A nanobody against a bacterial carboxymuconolactone decarboxylase family protein

The starting design is a nanobody that sits against a mostly helical patch of a bacterial carboxymuconolactone decarboxylase family protein, using all three CDRs and some framework.

Target sequence: MSKTENGEKILSILNPGAAEQVKALLNDIAPDFAKIFVEFPFGTIYARENLDLRSREIATLAALVTKGTAPGEIKTHIVCALNAGLTREEIVEIIMQMAVYAGFPEAISGLALAKEVFTELDAQ

Starting nanobody: EVQLVESGGGQVETGGSLRLSCQASGSTFGLKAMAWFRQRPGKEREFVATIQLNNGIRTYGSSVKGRFTISRDNAKSTVYLQMNSLKPEDTAVYYCYAASLDSESWGQGTQVTVSS

The predicted pose of the binder on its target:
Amino acid sequence: MSKTENGEKILSILNPGAAEQVKALLNDIAPDFAKIFVEFPFGTIYARENLDLRSREIATLAALVTKGTAPGEIKTHIVCALNAGLTREEIVEIIMQMAVYAGFPEAISGLALAKEVFTELDAQ
Amino acid sequence: EVQLVESGGGQVETGGSLRLSCQASGSTFGLKAMAWFRQRPGKEREFVATIQLNNGIRTYGSSVKGRFTISRDNAKSTVYLQMNSLKPEDTAVYYCYAASLDSESWGQGTQVTVSS
């Protein structure tokens, strides 16, 4: 399977529709970047076997919450974490842990975003 | 290997409803997601809906959200697509898709035609 095909398969599990959405958003101004978005983070890095998708989403969520600069990506990866098999309780624990290593503001902001995601999923 | 068999396609009037079914068989143990895609005439295949098999989370394409509902049979590896308020632009071949960490499978497709 090509890197693009692998990335699309992984995205179909973790963040369904994301490949199509990124293409629609960026193909007019950055078509190469839309392809890179699929094939490098997912088709190349996430596809590596020595770390499973659950563990990768734990690490990704910790990094994004610590940085705090991309709230849309935090919400996206909370859903990816659920689809990788993490529970809501585990996601809350990961974010709370960032109070120790990033700061209370980062953790509180991350928890508020998790609450938004859980509320949206409960409205389904 | 996973085999996917779609059914329920056909012709329907604008505003009507159809229900598609997809049954997965074979080595279904490791499946993570089942989904529907469609290919409209002259267009690339596009995402319609998915359901996660372990947590039940459903996701929809923007053009069908609010009109289409994906669901699954708890006892079987079968998913459904309830299509309501159908429009002529929903005319397409609808494909079932199933993914595991190691593999993916596509059904042969079922035609849906929405007449004016």

The structures and binding effects described here are computed, and only experiments could confirm them. Numbering runs sequentially along each chain, without an antibody scheme.

CDR3 lies along the target's K9, S12 and I13 and reaches its L53, while CDR1 also leans on I13. The nanobody's F47, T50 and T59 gather around target P16, in a loop. Further along CDR2, N55 hydrogen-bonds to the target's N83 and L82 backbone, and I57 rests against target L82 and L121.

Trial 1 changes D to K at position 102 and E to D at position 104, and the design ranks better. Where D102 only grazed target K9, K102 makes a backbone hydrogen bond to it, and the shorter D104 stays against that lysine. Either mutation could be responsible, and both enter the running best.

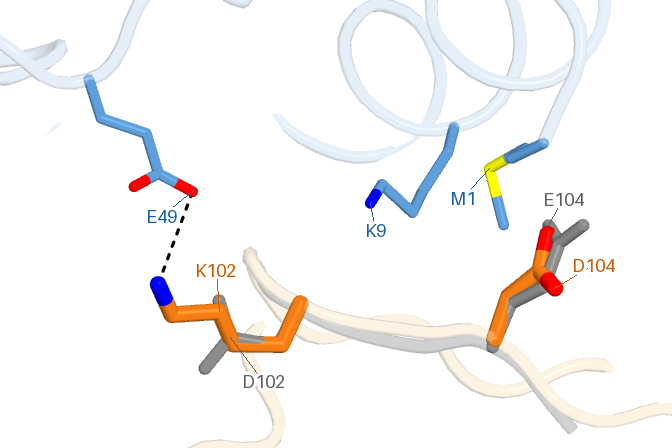
D to K at position 102 and E to D at position 104, with old side chains gray, new ones orange, and target M1, K9 and E49 blue. Only one of the repeated predictions is pictured each time, with dashes for its possible hydrogen bonds; only those that persist from model to model count as bonds in the text.

Trial 2 combines Q to D at position 52, N to G at 54 and L to V at 101. It ranks far worse, and the nanobody cannot be placed reliably. Q52 had bonded to the target's I13 backbone and L101 had reached target L53, so the shorter replacements may fall short.

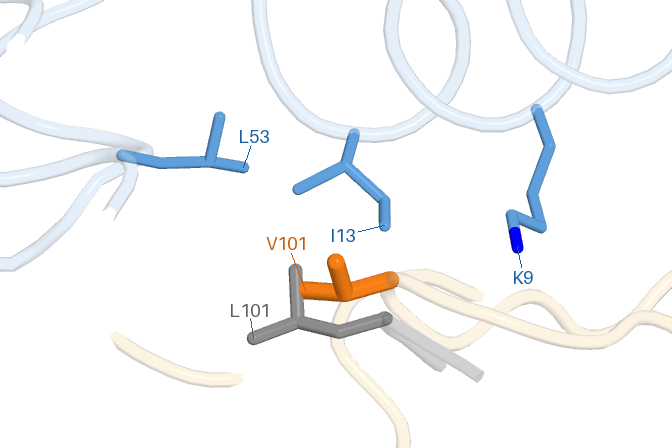
L to V at position 101, laid onto the earlier pose beside target K9, I13 and L53.

With A to V at position 33, Q to N at 52 and S to F at 103, trial 3 ranks better. V33 settles against target S12 and I13, which alanine hardly reached. N52 gives up the bond to the target's I13 backbone and forms one to its N83, while position 103 stays peripheral. Fuller packing is a plausible contributor, though no mutation is isolated. All three carry forward.

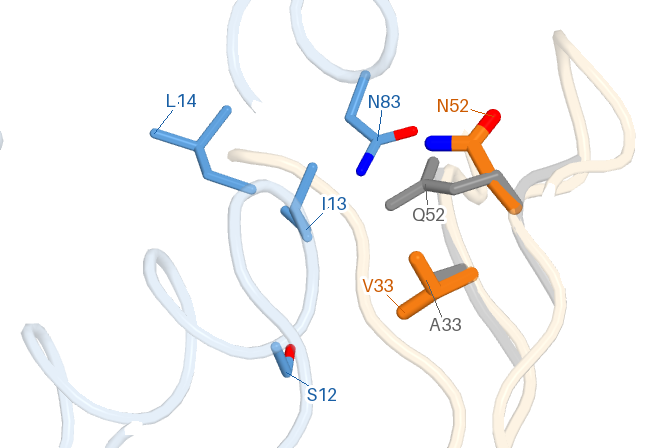
Q to N at position 52 and A to V at position 33, with target S12, I13, L14 and N83.

Trial 4 makes V to I at position 33, R to M at 58 and S to A at 100, and ranks about the same. I33 covers what valine did, and A100 remains marginal. M58 loses the backbone bond to target Q124, and Y97 leaves target S12, losses that seem either cheap or offset. The running best stands.

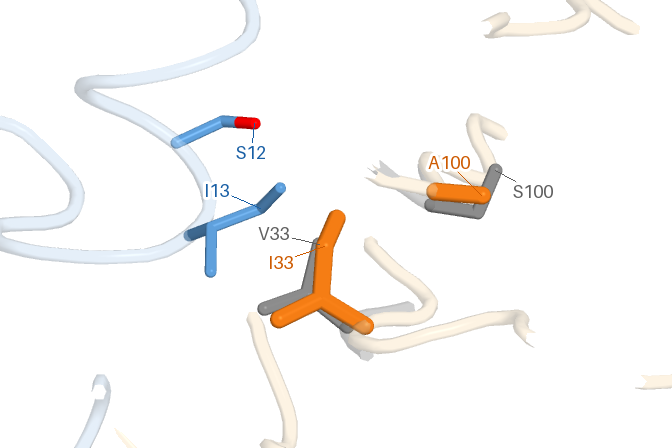
V to I at position 33 and S to A at position 100, near target S12 and I13.

A single mutation, V to P at position 33, makes trial 5 rank far worse, with no dependable pose. Valine lay against target S12 and I13. Proline removes a backbone NH and restricts the chain, so it probably distorts this end of CDR1.

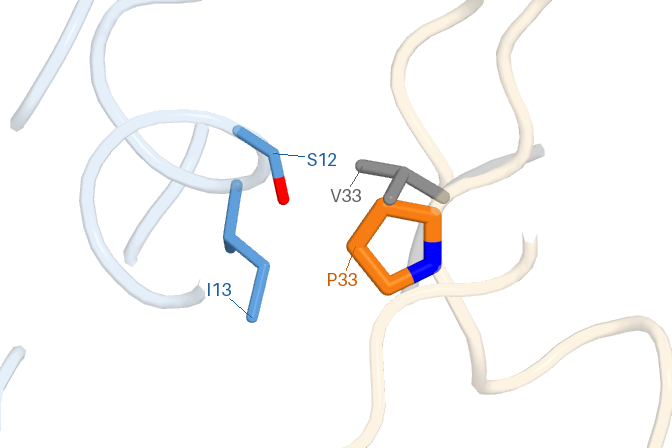
V to P at position 33, superimposed on the earlier pose with target S12 and I13.

Trial 6 brings N to H at position 52, R to N at 58 and K to A at 102, and ranks far worse. H52 touches target I13 and N83 but lacks asparagine's hydrogen bond, N58 loses the bond to target Q124, and position 102 only brushes target K9 before and after. Since trial 4 tolerated losing the Q124 bond, histidine is the stronger suspect.

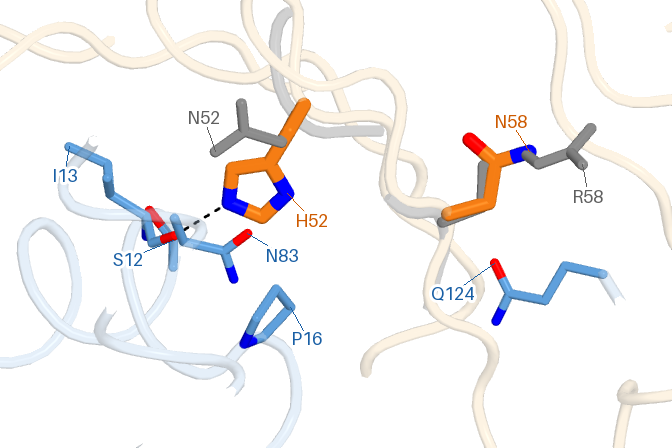
N to H at position 52 and R to N at position 58, among target S12, I13, P16, N83 and Q124.

In trial 7, Y to D at position 97 and F to E at 103 give a design that ranks far worse and has no trustworthy placement. Y97 had rested on target S12, whereas F103 scarcely met the target, so swapping the tyrosine ring for a charge that is costly to bury may matter more.

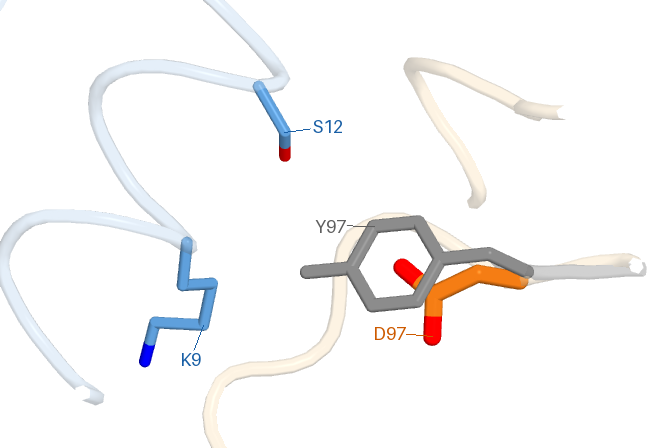
Y to D at position 97, overlaid on the earlier pose near target K9 and S12.

Trial 8 changes I to F at position 57, R to T at 58 and D to Y at 104. The result ranks far worse. F57 keeps isoleucine's partners, and Y104 adds target M1 and a hydrogen bond to target E5. However, T58 lets go of target Q124, and framework E46 comes near the target's E20. Bulk and like-charge repulsion may outweigh the gains.

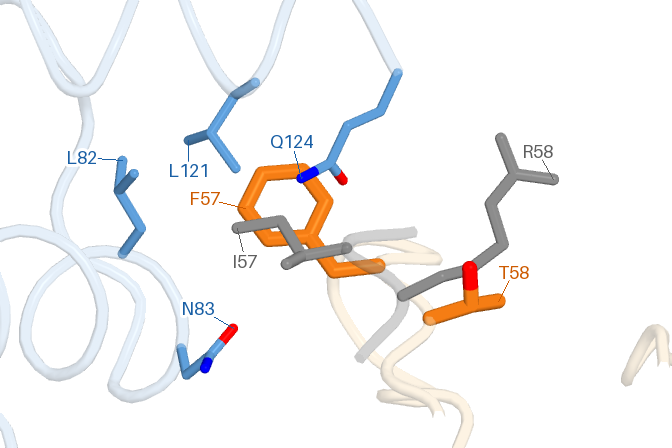
I to F at position 57 and R to T at position 58, facing target L82, N83, L121 and Q124.

Trial 9, I to L at position 57 with S to D at 100, ranks worse. Both positions keep their contacts, and N52 gains a bond to the target's N83 backbone, but F47 parts from target E20 and R58 from target Q124. This suggests a small shift in how the nanobody sits.

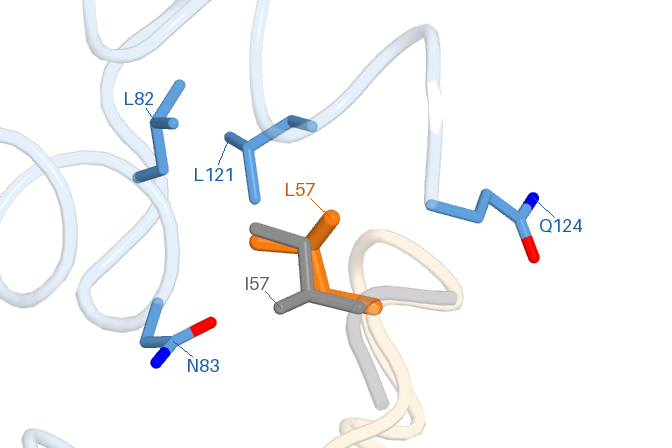
I to L at position 57, beside target L82, N83, L121 and Q124.

T to M at position 59 and S to W at 100 leave trial 10 ranking far worse. M59 still meets target P16, and W100 is as marginal as serine was. K102 even gains a salt bridge to target E49, though F47 loses target E20. The contacts do not explain so large a drop.

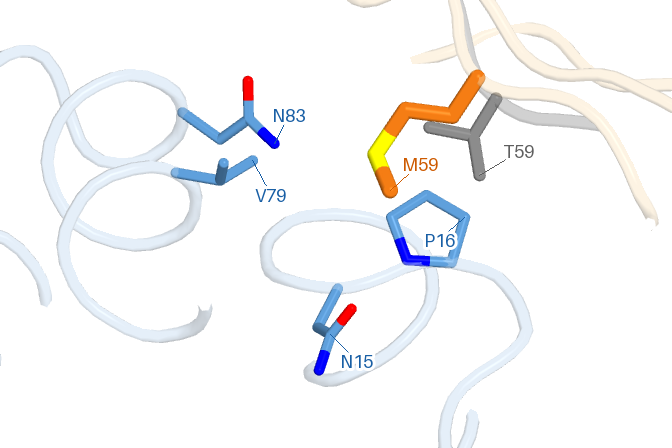
T to M at position 59, with target N15, P16, V79 and N83.

Trial 11 changes only T to S at position 50, and it ranks better. Both residues lie against target P16. Serine keeps the hydroxyl and sheds a methyl group, which may let the proline ring seat more comfortably. S50 joins the running best.

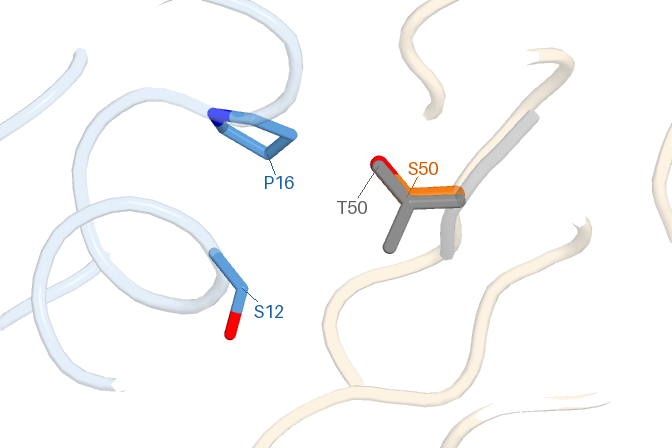
T to S at position 50, next to target S12 and P16.

Trial 12 introduces V to Q at position 33, L to P at 101 and D to S at 104, and ranks worse. The mutated positions keep or extend their contacts, but their neighbours suffer. Y97 and K102 lose hydrogen bonds to target S12 and K9, and N52 moves its bond to the backbone of target N83. That disturbed network is a likely cost.

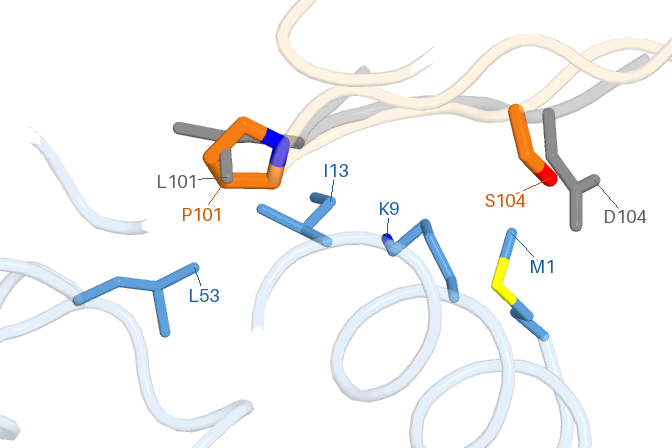
L to P at position 101 and D to S at position 104, with target M1, K9, I13 and L53.

After K to Y at position 102, trial 13 ranks about level with the running best. The backbone bond to target K9 goes, as does A99's contact with target I13, so neither looks essential. The mutation is not kept.

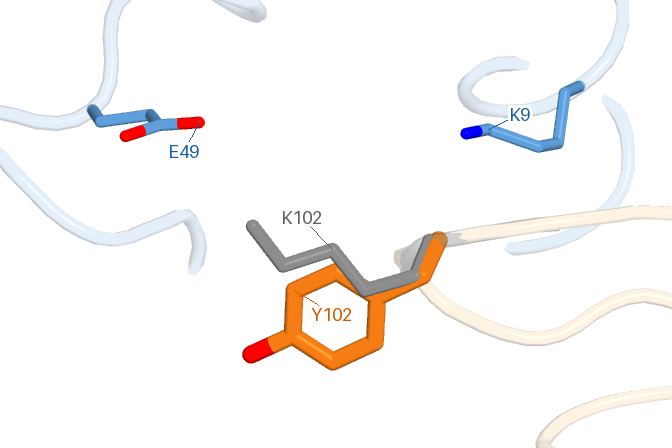
K to Y at position 102, near target K9 and E49.

Trial 14 makes S to V at position 100, L to Y at 101 and K to P at 102, and ranks worse. V100 makes no lasting contact, and Y101 lies against target K9 and I10, giving up leucine's backbone bond and its contact with target L53. P102 keeps its bond to target K9 and D104 gains a salt bridge there, apparently too little to compensate.

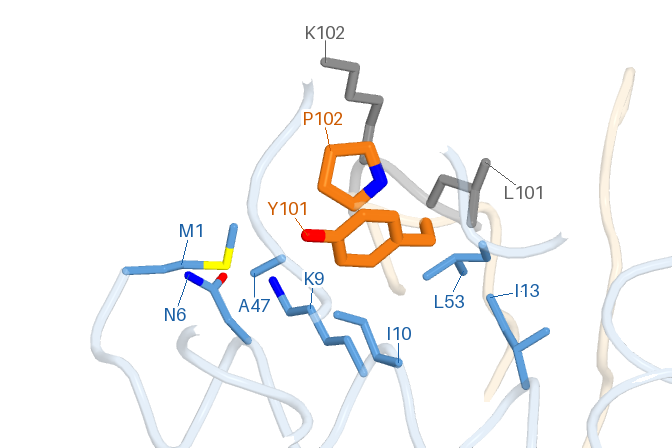
L to Y at position 101 and K to P at position 102, with target residues including K9, I10, I13 and L53.

In trial 15, K to R at position 32 leaves the ranking essentially unchanged. Arginine stays against target I13 and adds a hydrogen bond to the target's N83 backbone, perhaps merely replacing one to water. The running best keeps lysine.

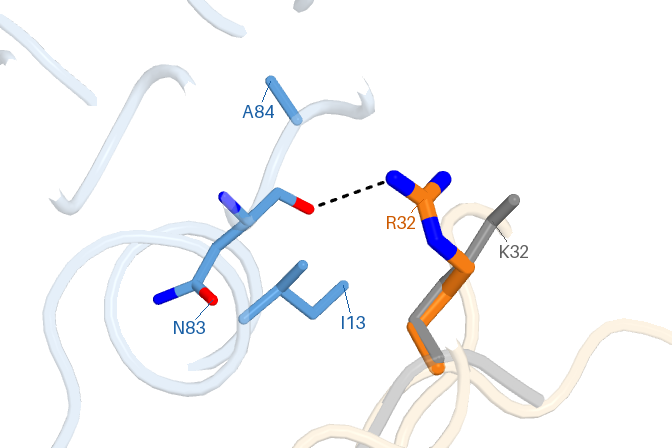
K to R at position 32, beside target I13, N83 and A84.

Trial 16 combines S to K at position 50, Y to L at 97 and S to D at 100. It ranks far worse, and no reliable pose emerges. Lysine probably crowds target P16 where serine fitted, and leucine cannot make tyrosine's side-chain hydrogen bonds near target S12, but the three effects cannot be separated.

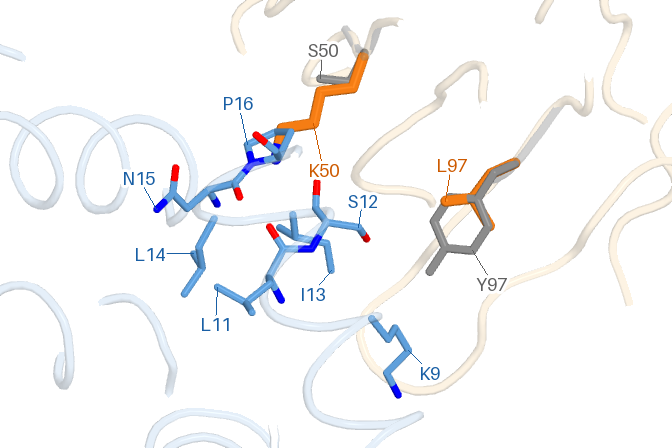
S to K at position 50 and Y to L at position 97, laid onto the earlier pose along target K9 and L11 through P16.

The overall best is the design from trial 11, which ranks far better than the start and has a confidently predicted interface. It carries V33, S50, N52, K102, F103 and D104.

Final nanobody: EVQLVESGGGQVETGGSLRLSCQASGSTFGLKVMAWFRQRPGKEREFVASINLNNGIRTYGSSVKGRFTISRDNAKSTVYLQMNSLKPEDTAVYYCYAASLKFDSWGQGTQVTVSS

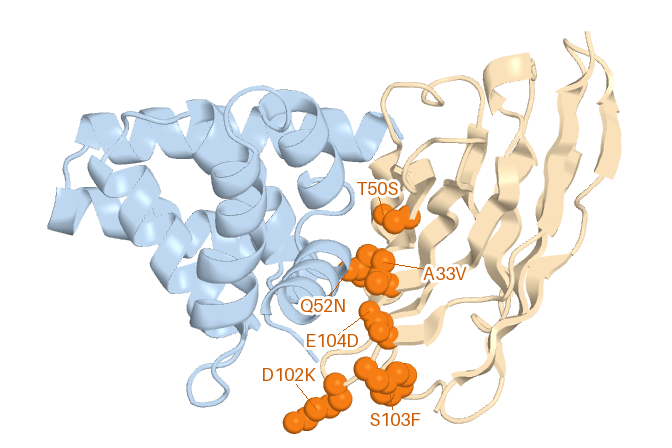
The final complex, with the target pale blue, the nanobody pale orange and side chains that differ from the start as orange spheres.

The predictions favor a close fit around the target's K9, S12, I13 and P16. At P16, that means a small serine at nanobody position 50, the only gain traced to a single mutation, alongside F47 and T59. Target S12 and I13 suit valine or isoleucine at 33, tyrosine at 97, and lysine or arginine at 32. Target N83 suits the short amides N52 and N55, while the aliphatic I57 and L101 cover the target's leucines. D104 sits by target K9, and position 102 accepts lysine or tyrosine.

The clearest thing to avoid is proline at 33. Combined mutations also argue, less directly, against charges at 50, 52 or 97, aromatic rings at 52, 57 or 101, and anything larger than serine at 100. Extra contacts alone do not ensure better predicted binding, especially when they unsettle those already in place.